# A nanobody against the phosphatase YihX

The surface this nanobody covers is a patch of strand, loop and helix, where acidic side chains lie among basic and hydrophobic ones. It belongs to alpha-D-glucose 1-phosphate phosphatase YihX from Chloroflexota.

Target sequence: MKKNFAFLFDFGNVLVRWDMHNIFDAHFPSPAAVDAFLKEIRFFEWNALMDGGLPFSEGVARASAQYPQYAHLFRLWDERWLETVREPIEGSVAIVRRLKRAGHPLYILSNVSHEKFPQAQQAHPFLALFDEIFMSSRLGVNKPDPRAYRLALQGMERPADEVVFIDDALPNVEAARGLGIASVHFQSPRQLEGELKQMGVL

Starting binder: QVQLVESGGGLVRPGGSLRLSCAASGSIFDFSRMGWYRQAPGKQRELVARIFSSGSIDYADSVKGRFTISRDNAKNAVYLQMNSLKPEDTAVYYCNAVDRTDSLVRYWGQGTQVTVSS

Computed backbone of the complex, before any changes:
Amino acid sequence: MKKNFAFLFDFGNVLVRWDMHNIFDAHFPSPAAVDAFLKEIRFFEWNALMDGGLPFSEGVARASAQYPQYAHLFRLWDERWLETVREPIEGSVAIVRRLKRAGHPLYILSNVSHEKFPQAQQAHPFLALFDEIFMSSRLGVNKPDPRAYRLALQGMERPADEVVFIDDALPNVEAARGLGIASVHFQSPRQLEGELKQMGVL
Amino acid sequence: QVQLVESGGGLVRPGGSLRLSCAASGSIFDFSRMGWYRQAPGKQRELVARIFSSGSIDYADSVKGRFTISRDNAKNAVYLQMNSLKPEDTAVYYCNAVDRTDSLVRYWGQGTQVTVSS
Repeated sequence: MKKNFAFLFDFGNVLVRWDMHNIFDAHFPSPAAVDAFLKEIRFFEWNALMDGGLPFSEGVARASAQYPQYAHLFRLWDERWLETVREPIEGSVAIVRRLKRAGHPLYILSNVSHEKFPQAQQAHPFLALFDEIFMSSRLGVNKPDPRAYRLALQGMERPADEVVFIDDALPNVEAARGLGIASVHFQSPRQLEGELKQMGVL
Repeated sequence: QVQLVESGGGLVRPGGSLRLSCAASGSIFDFSRMGWYRQAPGKQRELVARIFSSGSIDYADSVKGRFTISRDNAKNAVYLQMNSLKPEDTAVYYCNAVDRTDSLVRYWGQGTQVTVSS
């Protein structure tokens, strides 16, 4: 069954490793202390505001007002964001190249700020293989909100049944499936390759 | 402001050829894609062909093998070579571009008439 699918990839922890320790380890006595800091400030909830369109300058100001003792760390996140997405996942990139050579349309849907993502595009030449990149901050809505997927489908001008979505976060995968988008819950490049072969696309 | 300027439309007999051109003017933007849509009287606007900065190309089934899209990135221009034209290809043809940094921002030309008549 060789359907001409378009592929909609997550970025972080699918195409590149996303690791906050890359910038915070030097500022704490241990990795466990970094994890405790991220939990204390509810980092992922805070960062999701910028992923949804809040300017970084405003996000830093809000966090600094709530945790003035950490103001320099919020600025660090703003200033050194790229270092947290430095390492490509080479097996995933190899799969992307194979899909491109086979003529499949390639897209990204990422919870990410448009203030930061251009840095990743400069650092990772493989991103030029993608036809379009949908950033949650431009859409005004994050995964797993159904509107993120609807806006991406609208932008691609493709129906849900012509798209395969690939994401490491199960809630994101479940939301896409609820909209009729065939989806792979990414665990590893080897697992992804196996699932794509079962679909007849590799 | 980005402005798209089409040229090359006209009247042609069935089996003939036309070459449409579209150039972006104003501030230079890097587009994720450029393309051609068409609208015949009483019909919805439909995709004809689009070309992405990645090099990918999509054609409507009705034009595959007859039409060829190409892009000149240095000029921010897109071209549509239309061969073996049929009366069904009669429509206003619109140039379209999508902003590289914001996929929701789209630019449209004013359109150029293509008429294929026996």

Numbering runs sequentially along each chain and follows no antibody scheme. However plausible, the structures and binding effects described here are all computed, not measured. Each step makes one change to the parent, the best design up to that point.

## Contacts from the CDR loops

The backbone of binder Thr101, in CDR3, hydrogen-bonds to target Arg138. With isoleucine in place of Thr101, does the variant bind more tightly than the parent?

No; predicted binding is weaker, and threonine stays. Isoleucine only grazes target Met135 and Arg138. Since the lost bond came from the backbone, the larger side chain may shift the loop.

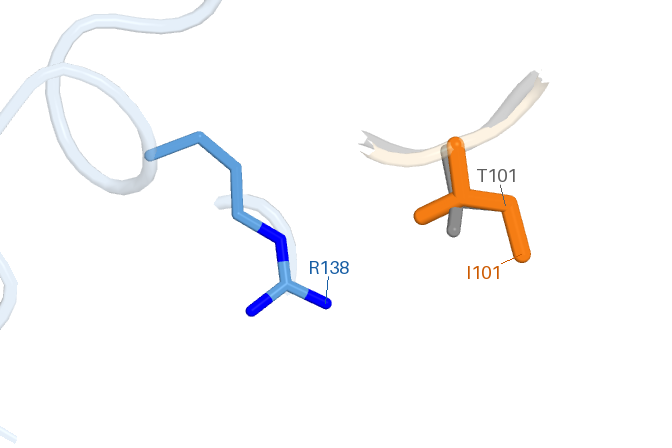
Isoleucine (orange) in place of binder Thr101 (gray), with target Arg138 (blue). Throughout, dashed lines are the polar contacts of just the one model drawn; the text goes by what most predictions agree on, which may be fewer bonds.

In CDR2, binder Ser56 hydrogen-bonds to target Lys100 and Asp131. Would lysine in place of Ser56 help or hurt the interaction?

It is predicted to hurt badly, so serine remains. The variant cannot be placed reliably on the target. A long, positive side chain may crowd this site and repel target Lys100.

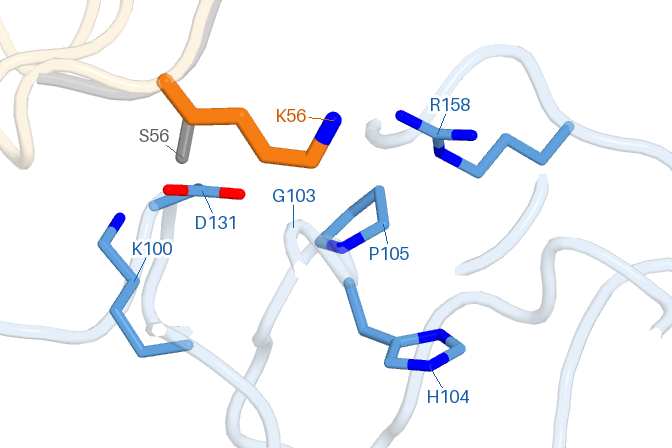
Lysine in place of binder Ser56, overlaid on the parent's pose near target Lys100, Pro105 and Asp131.

Binder Arg33, in CDR1, forms salt bridges with target Glu132 and Glu157. With tyrosine in place of Arg33, is binding tightened or loosened?

Greatly loosened, by the look of the prediction, and the change is dropped. No dependable bound arrangement emerges. The likely cause is that a neutral ring cannot supply the positive charge these glutamates pair with.

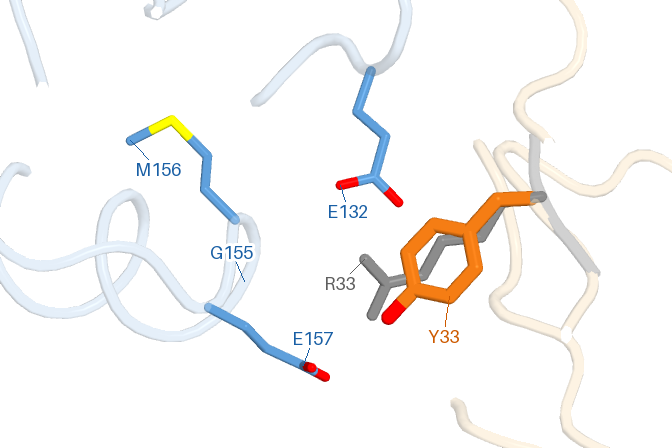
Tyrosine in place of binder Arg33, overlaid on the parent's pose near target Glu132 and Glu157.

## CDR2 and its polar partners

Binder Asp58 makes a salt bridge with target Arg158. Might a variant with glutamate in place of Asp58 be expected to bind more poorly?

No; it is expected to bind better, and it becomes the parent. Glutamate pairs with the same arginine, so the contacts alone do not explain the gain. Its extra methylene may allow a more relaxed geometry.

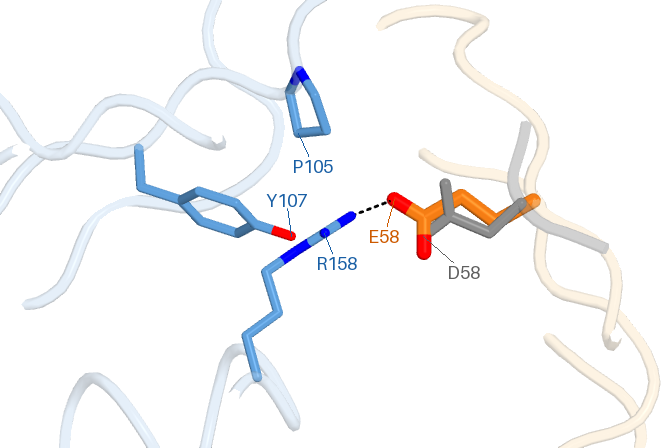
Glutamate in place of binder Asp58, with target Pro105, Tyr107 and Arg158.

Binder Ser54 hydrogen-bonds to target Lys100 and Asp131. Does asparagine in place of Ser54 give tighter binding than the parent has?

Yes, modelled binding is tighter, and asparagine is carried forward. It keeps the bond to target Asp131 and trades Lys100 for the backbone of target Ala128, Leu129 and Phe130. Elsewhere, binder Glu58 now lies near the similarly charged target Asp131, and binder Asp102 loses its salt bridge to target Arg138. The amide's reach to the backbone apparently outweighs those costs.

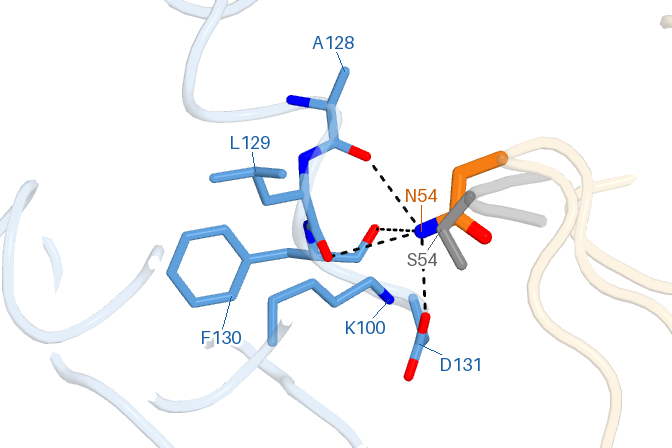
Asparagine in place of binder Ser54, with target Lys100, Ala128, Leu129, Phe130 and Asp131.

## Around target Glu132 and Glu157

Binder Ser32, in CDR1, hydrogen-bonds to target Glu132. Would lysine in place of Ser32 help or hurt?

Hurt, according to the prediction, so the parent stands. Lysine merely brushes target Glu132 and Ile133, forming no salt bridge. Binder Arg33 also stops resting against target Glu132, as does binder Asp102 against target Arg138. The charge looks suitable, but the side chain is probably too long to use it here.

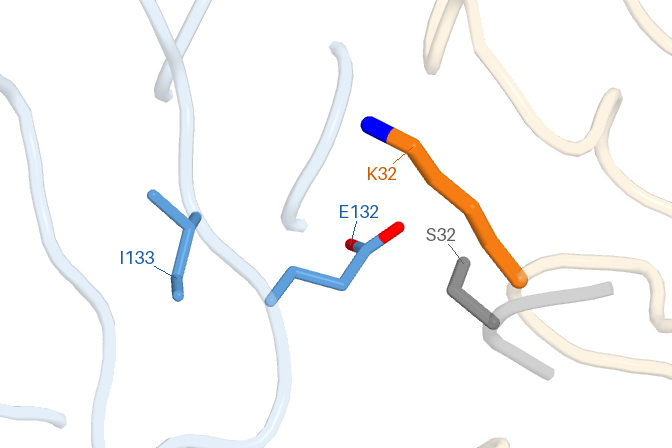
Lysine in place of binder Ser32, with target Glu132 and Ile133.

Binder Arg50, in CDR2, forms a salt bridge with target Glu157 and hydrogen-bonds to the backbone of target Met156, while lying near the positive target Arg158. With phenylalanine in place of Arg50, is binding tightened or loosened?

Sharply loosened, as computed, and arginine is retained. The variant's position on the target is uncertain. Any relief from charge repulsion seems small beside the loss of arginine's polar bonds.

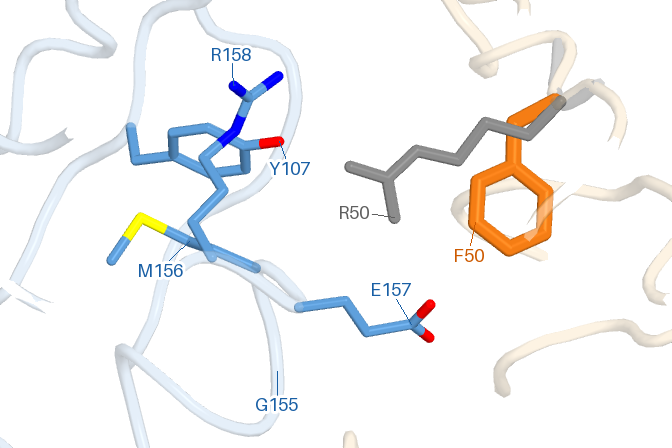
Phenylalanine in place of binder Arg50, overlaid on the parent's pose near target Met156, Glu157 and Arg158.

Binder Ser32 still has its hydrogen bond to target Glu132. Might tryptophan in place of Ser32 be expected to make binding poorer?

Yes, much poorer binding is expected, and the change is set aside. Despite its size, tryptophan finds no lasting contact with the target. Its bulky rings may be hard to accommodate at this position.

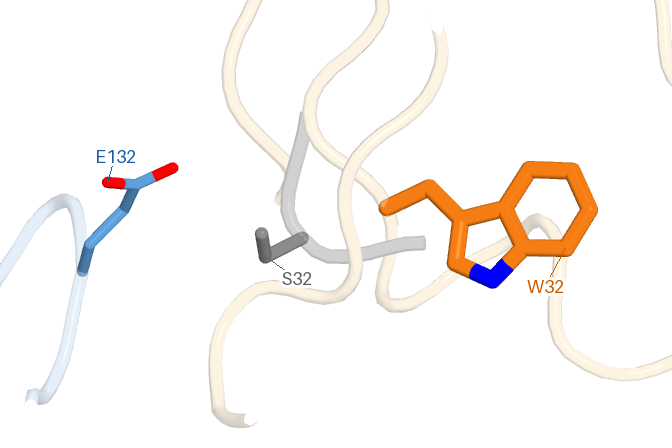
Tryptophan in place of binder Ser32, with target Glu132.

In the current parent, binder Arg33 lies against target Glu132, forms salt bridges with it and Glu157, and hydrogen-bonds to the backbone of target Gly155. With lysine in place of Arg33, does the variant bind more tightly?

No; computed binding is weaker, so arginine stays. Lysine preserves the contacts with target Glu132 and Gly155 but misses Glu157. Binder Ser32 and Phe52 lose contacts with target Glu132, and binder Arg106 loses its bond to target Gly155. Read alongside the tyrosine result, this suggests that charge is only part of the requirement: arginine's broad guanidinium group can also span the glutamates.

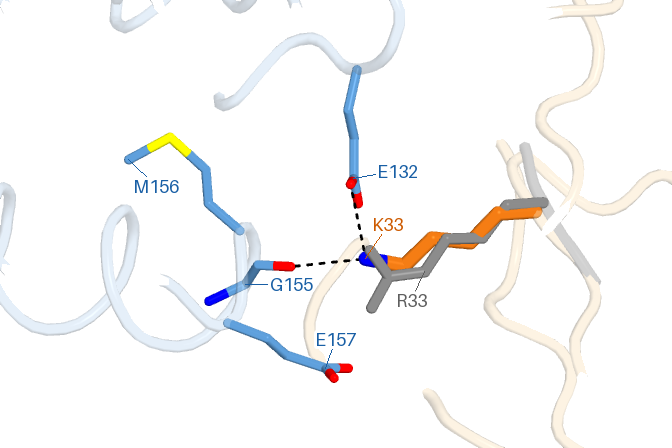
Lysine in place of binder Arg33, with target Glu132, Gly155 and Glu157.

Binder Arg50 engages target Glu157 and the backbone of target Met156. Would tyrosine in place of Arg50 help or hurt the interaction?

The prediction is that it hurts severely, leaving the parent unchanged. As with phenylalanine, there is no trustworthy model of the complex. Adding a hydroxyl to the ring apparently cannot replace arginine's charge and reach.

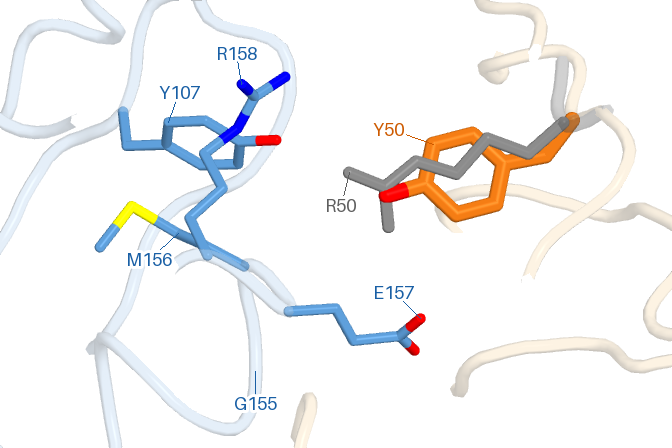
Tyrosine in place of binder Arg50, overlaid on the parent's pose near target Tyr107, Met156 and Glu157.

Binder Val98, in CDR3, makes only glancing contact with target Glu132. With phenylalanine in place of Val98, is binding tightened or loosened?

Loosened, going by the model, and valine is kept. The ring just skims target Gly155 and Glu157. Binder Arg33 and Phe52 no longer pack against target Glu132, and binder Arg106 loses its bond to the backbone of target Gly155. The added bulk seems to disturb its neighbours while offering little itself.

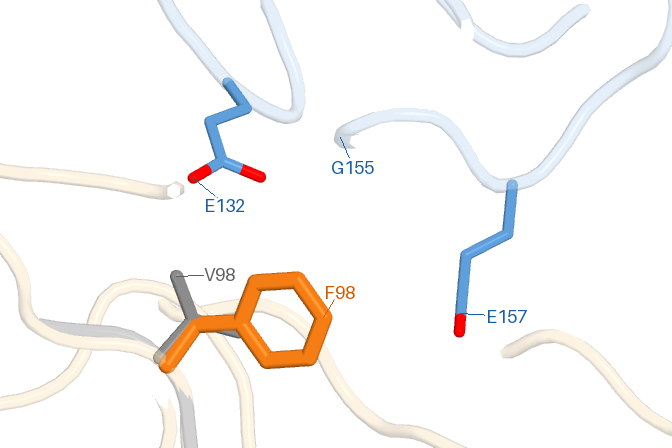
Phenylalanine in place of binder Val98, with target Glu132, Gly155 and Glu157.

Binder Arg50 pairs with target Glu157 but also sits close to target Arg158. Might glutamate in place of Arg50 be expected to weaken binding?

Yes, far weaker binding is predicted, and the parent is retained. No convincing placement on the target is found. Glutamate could in principle attract target Arg158, but it would probably repel Glu157. Like the aromatic replacements, it points to a need for the bonds arginine makes.

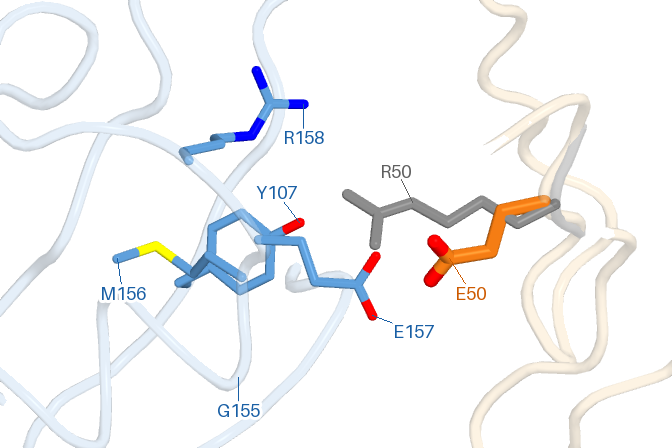
Glutamate in place of binder Arg50, overlaid on the parent's pose near target Glu157 and Arg158.

Binder Ser32 remains hydrogen-bonded to target Glu132. With glycine in place of Ser32, does the variant bind more tightly than the parent?

No, predicted binding is essentially unchanged, and serine stays. Glycine makes no consistent target contact, so the hydrogen bond appears dispensable. The penalties for lysine and tryptophan therefore more likely come from their size than from losing that bond.

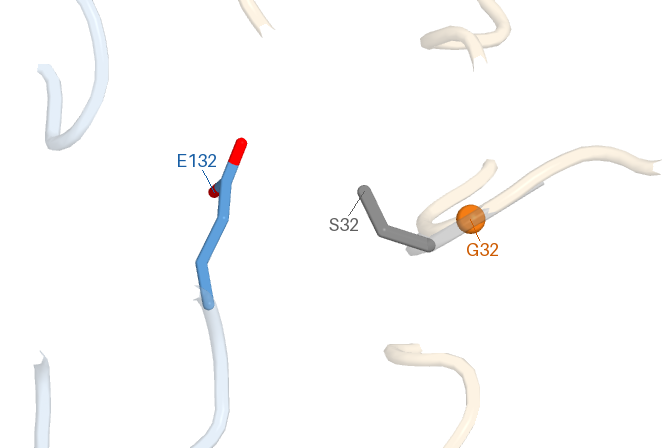
Glycine in place of binder Ser32, with target Glu132.

## From target Phe134 to Asp131

Binder Ser103, in CDR3, rests against target Phe134. Would leucine in place of Ser103 help or hurt?

It is predicted to help greatly, and this variant becomes the parent. Leucine packs against target Phe134 and Glu132, and binder Ser32 gains packing against that glutamate too. Nearby contacts rearrange: binder Leu104 moves from target Leu139 to Gln154, binder Thr101 exchanges its backbone bond to target Arg138 for packing, and binder Asp102 no longer lies against that arginine. A larger hydrophobic side chain probably covers the aromatic ring better, though the loop's adjustment may also contribute.

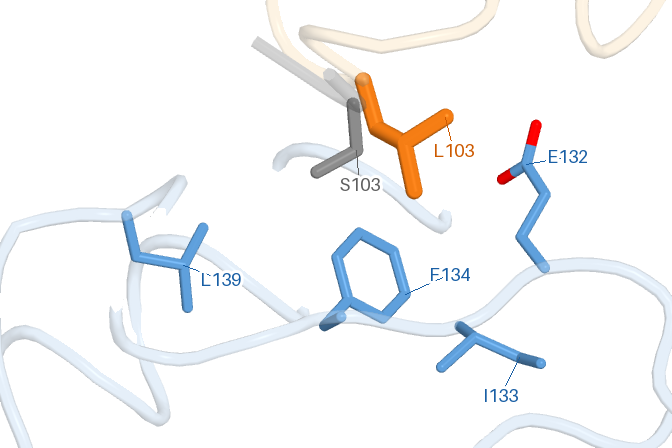
Leucine in place of binder Ser103, with target Glu132, Ile133, Phe134 and Leu139.

Back in CDR2, binder Ser56 holds its hydrogen bonds to target Lys100 and Asp131. With tyrosine in place of Ser56, is binding tightened or loosened?

Loosened, the prediction suggests, so serine is kept. Tyrosine hydrogen-bonds to the backbone of target Gly103 and lies against target Gly103, Pro105 and Asp131, but serine's bonds are gone. Binder Arg33 and Thr101 lose packing with target Glu132 and Arg138, respectively, although binder Glu58 is no longer close to the like charge of target Asp131. Together with the lysine result, this suggests that a small polar residue fits best.

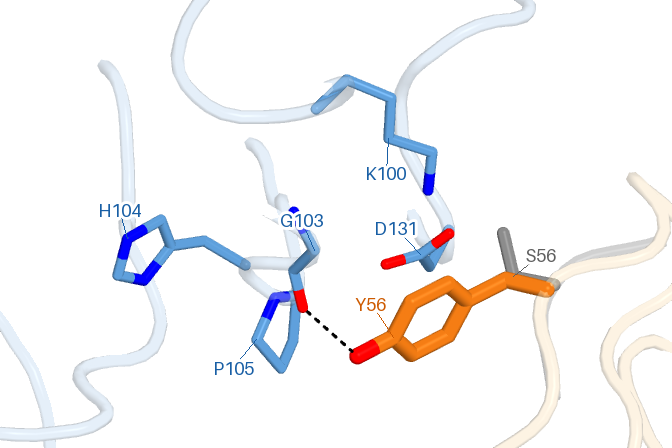
Tyrosine in place of binder Ser56, with target Lys100, Gly103, Pro105 and Asp131.

## The interface as a whole

The best design has glutamate in place of Asp58, asparagine in place of Ser54 and leucine in place of Ser103. It is predicted to bind far better than the starting nanobody, and its interface is modelled with confidence.

Final binder: QVQLVESGGGLVRPGGSLRLSCAASGSIFDFSRMGWYRQAPGKQRELVARIFSNGSIEYADSVKGRFTISRDNAKNAVYLQMNSLKPEDTAVYYCNAVDRTDLLVRYWGQGTQVTVSS

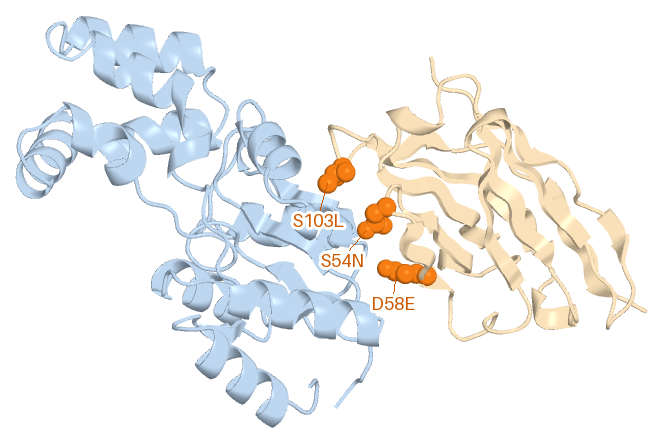
The final complex, with the target pale blue, the binder pale orange and the changed side chains Asn54, Glu58 and Leu103 as orange spheres.

The predictions favor arginine at binder positions 33 and 50, where it meets the acidic patch of target Glu132 and Glu157 and bonds to nearby backbone. Binder Tyr37 and Arg106 also engage target Glu157, and binder Phe52 covers target Asp131 and Glu132, though these positions are untested.

Around that core, the favored binder has an amide at 54 to reach the target backbone, a small hydroxyl side chain at 56 for target Lys100 and Asp131, the longer acid at 58 for target Arg158, and hydrophobic leucine at 103 against target Phe134. Binder position 32 needs only to stay small.

The predictions argue against replacing binder Arg33 or Arg50, even with lysine at 33, and against large side chains at binder positions 32 and 56, phenylalanine at 98 or isoleucine at 101.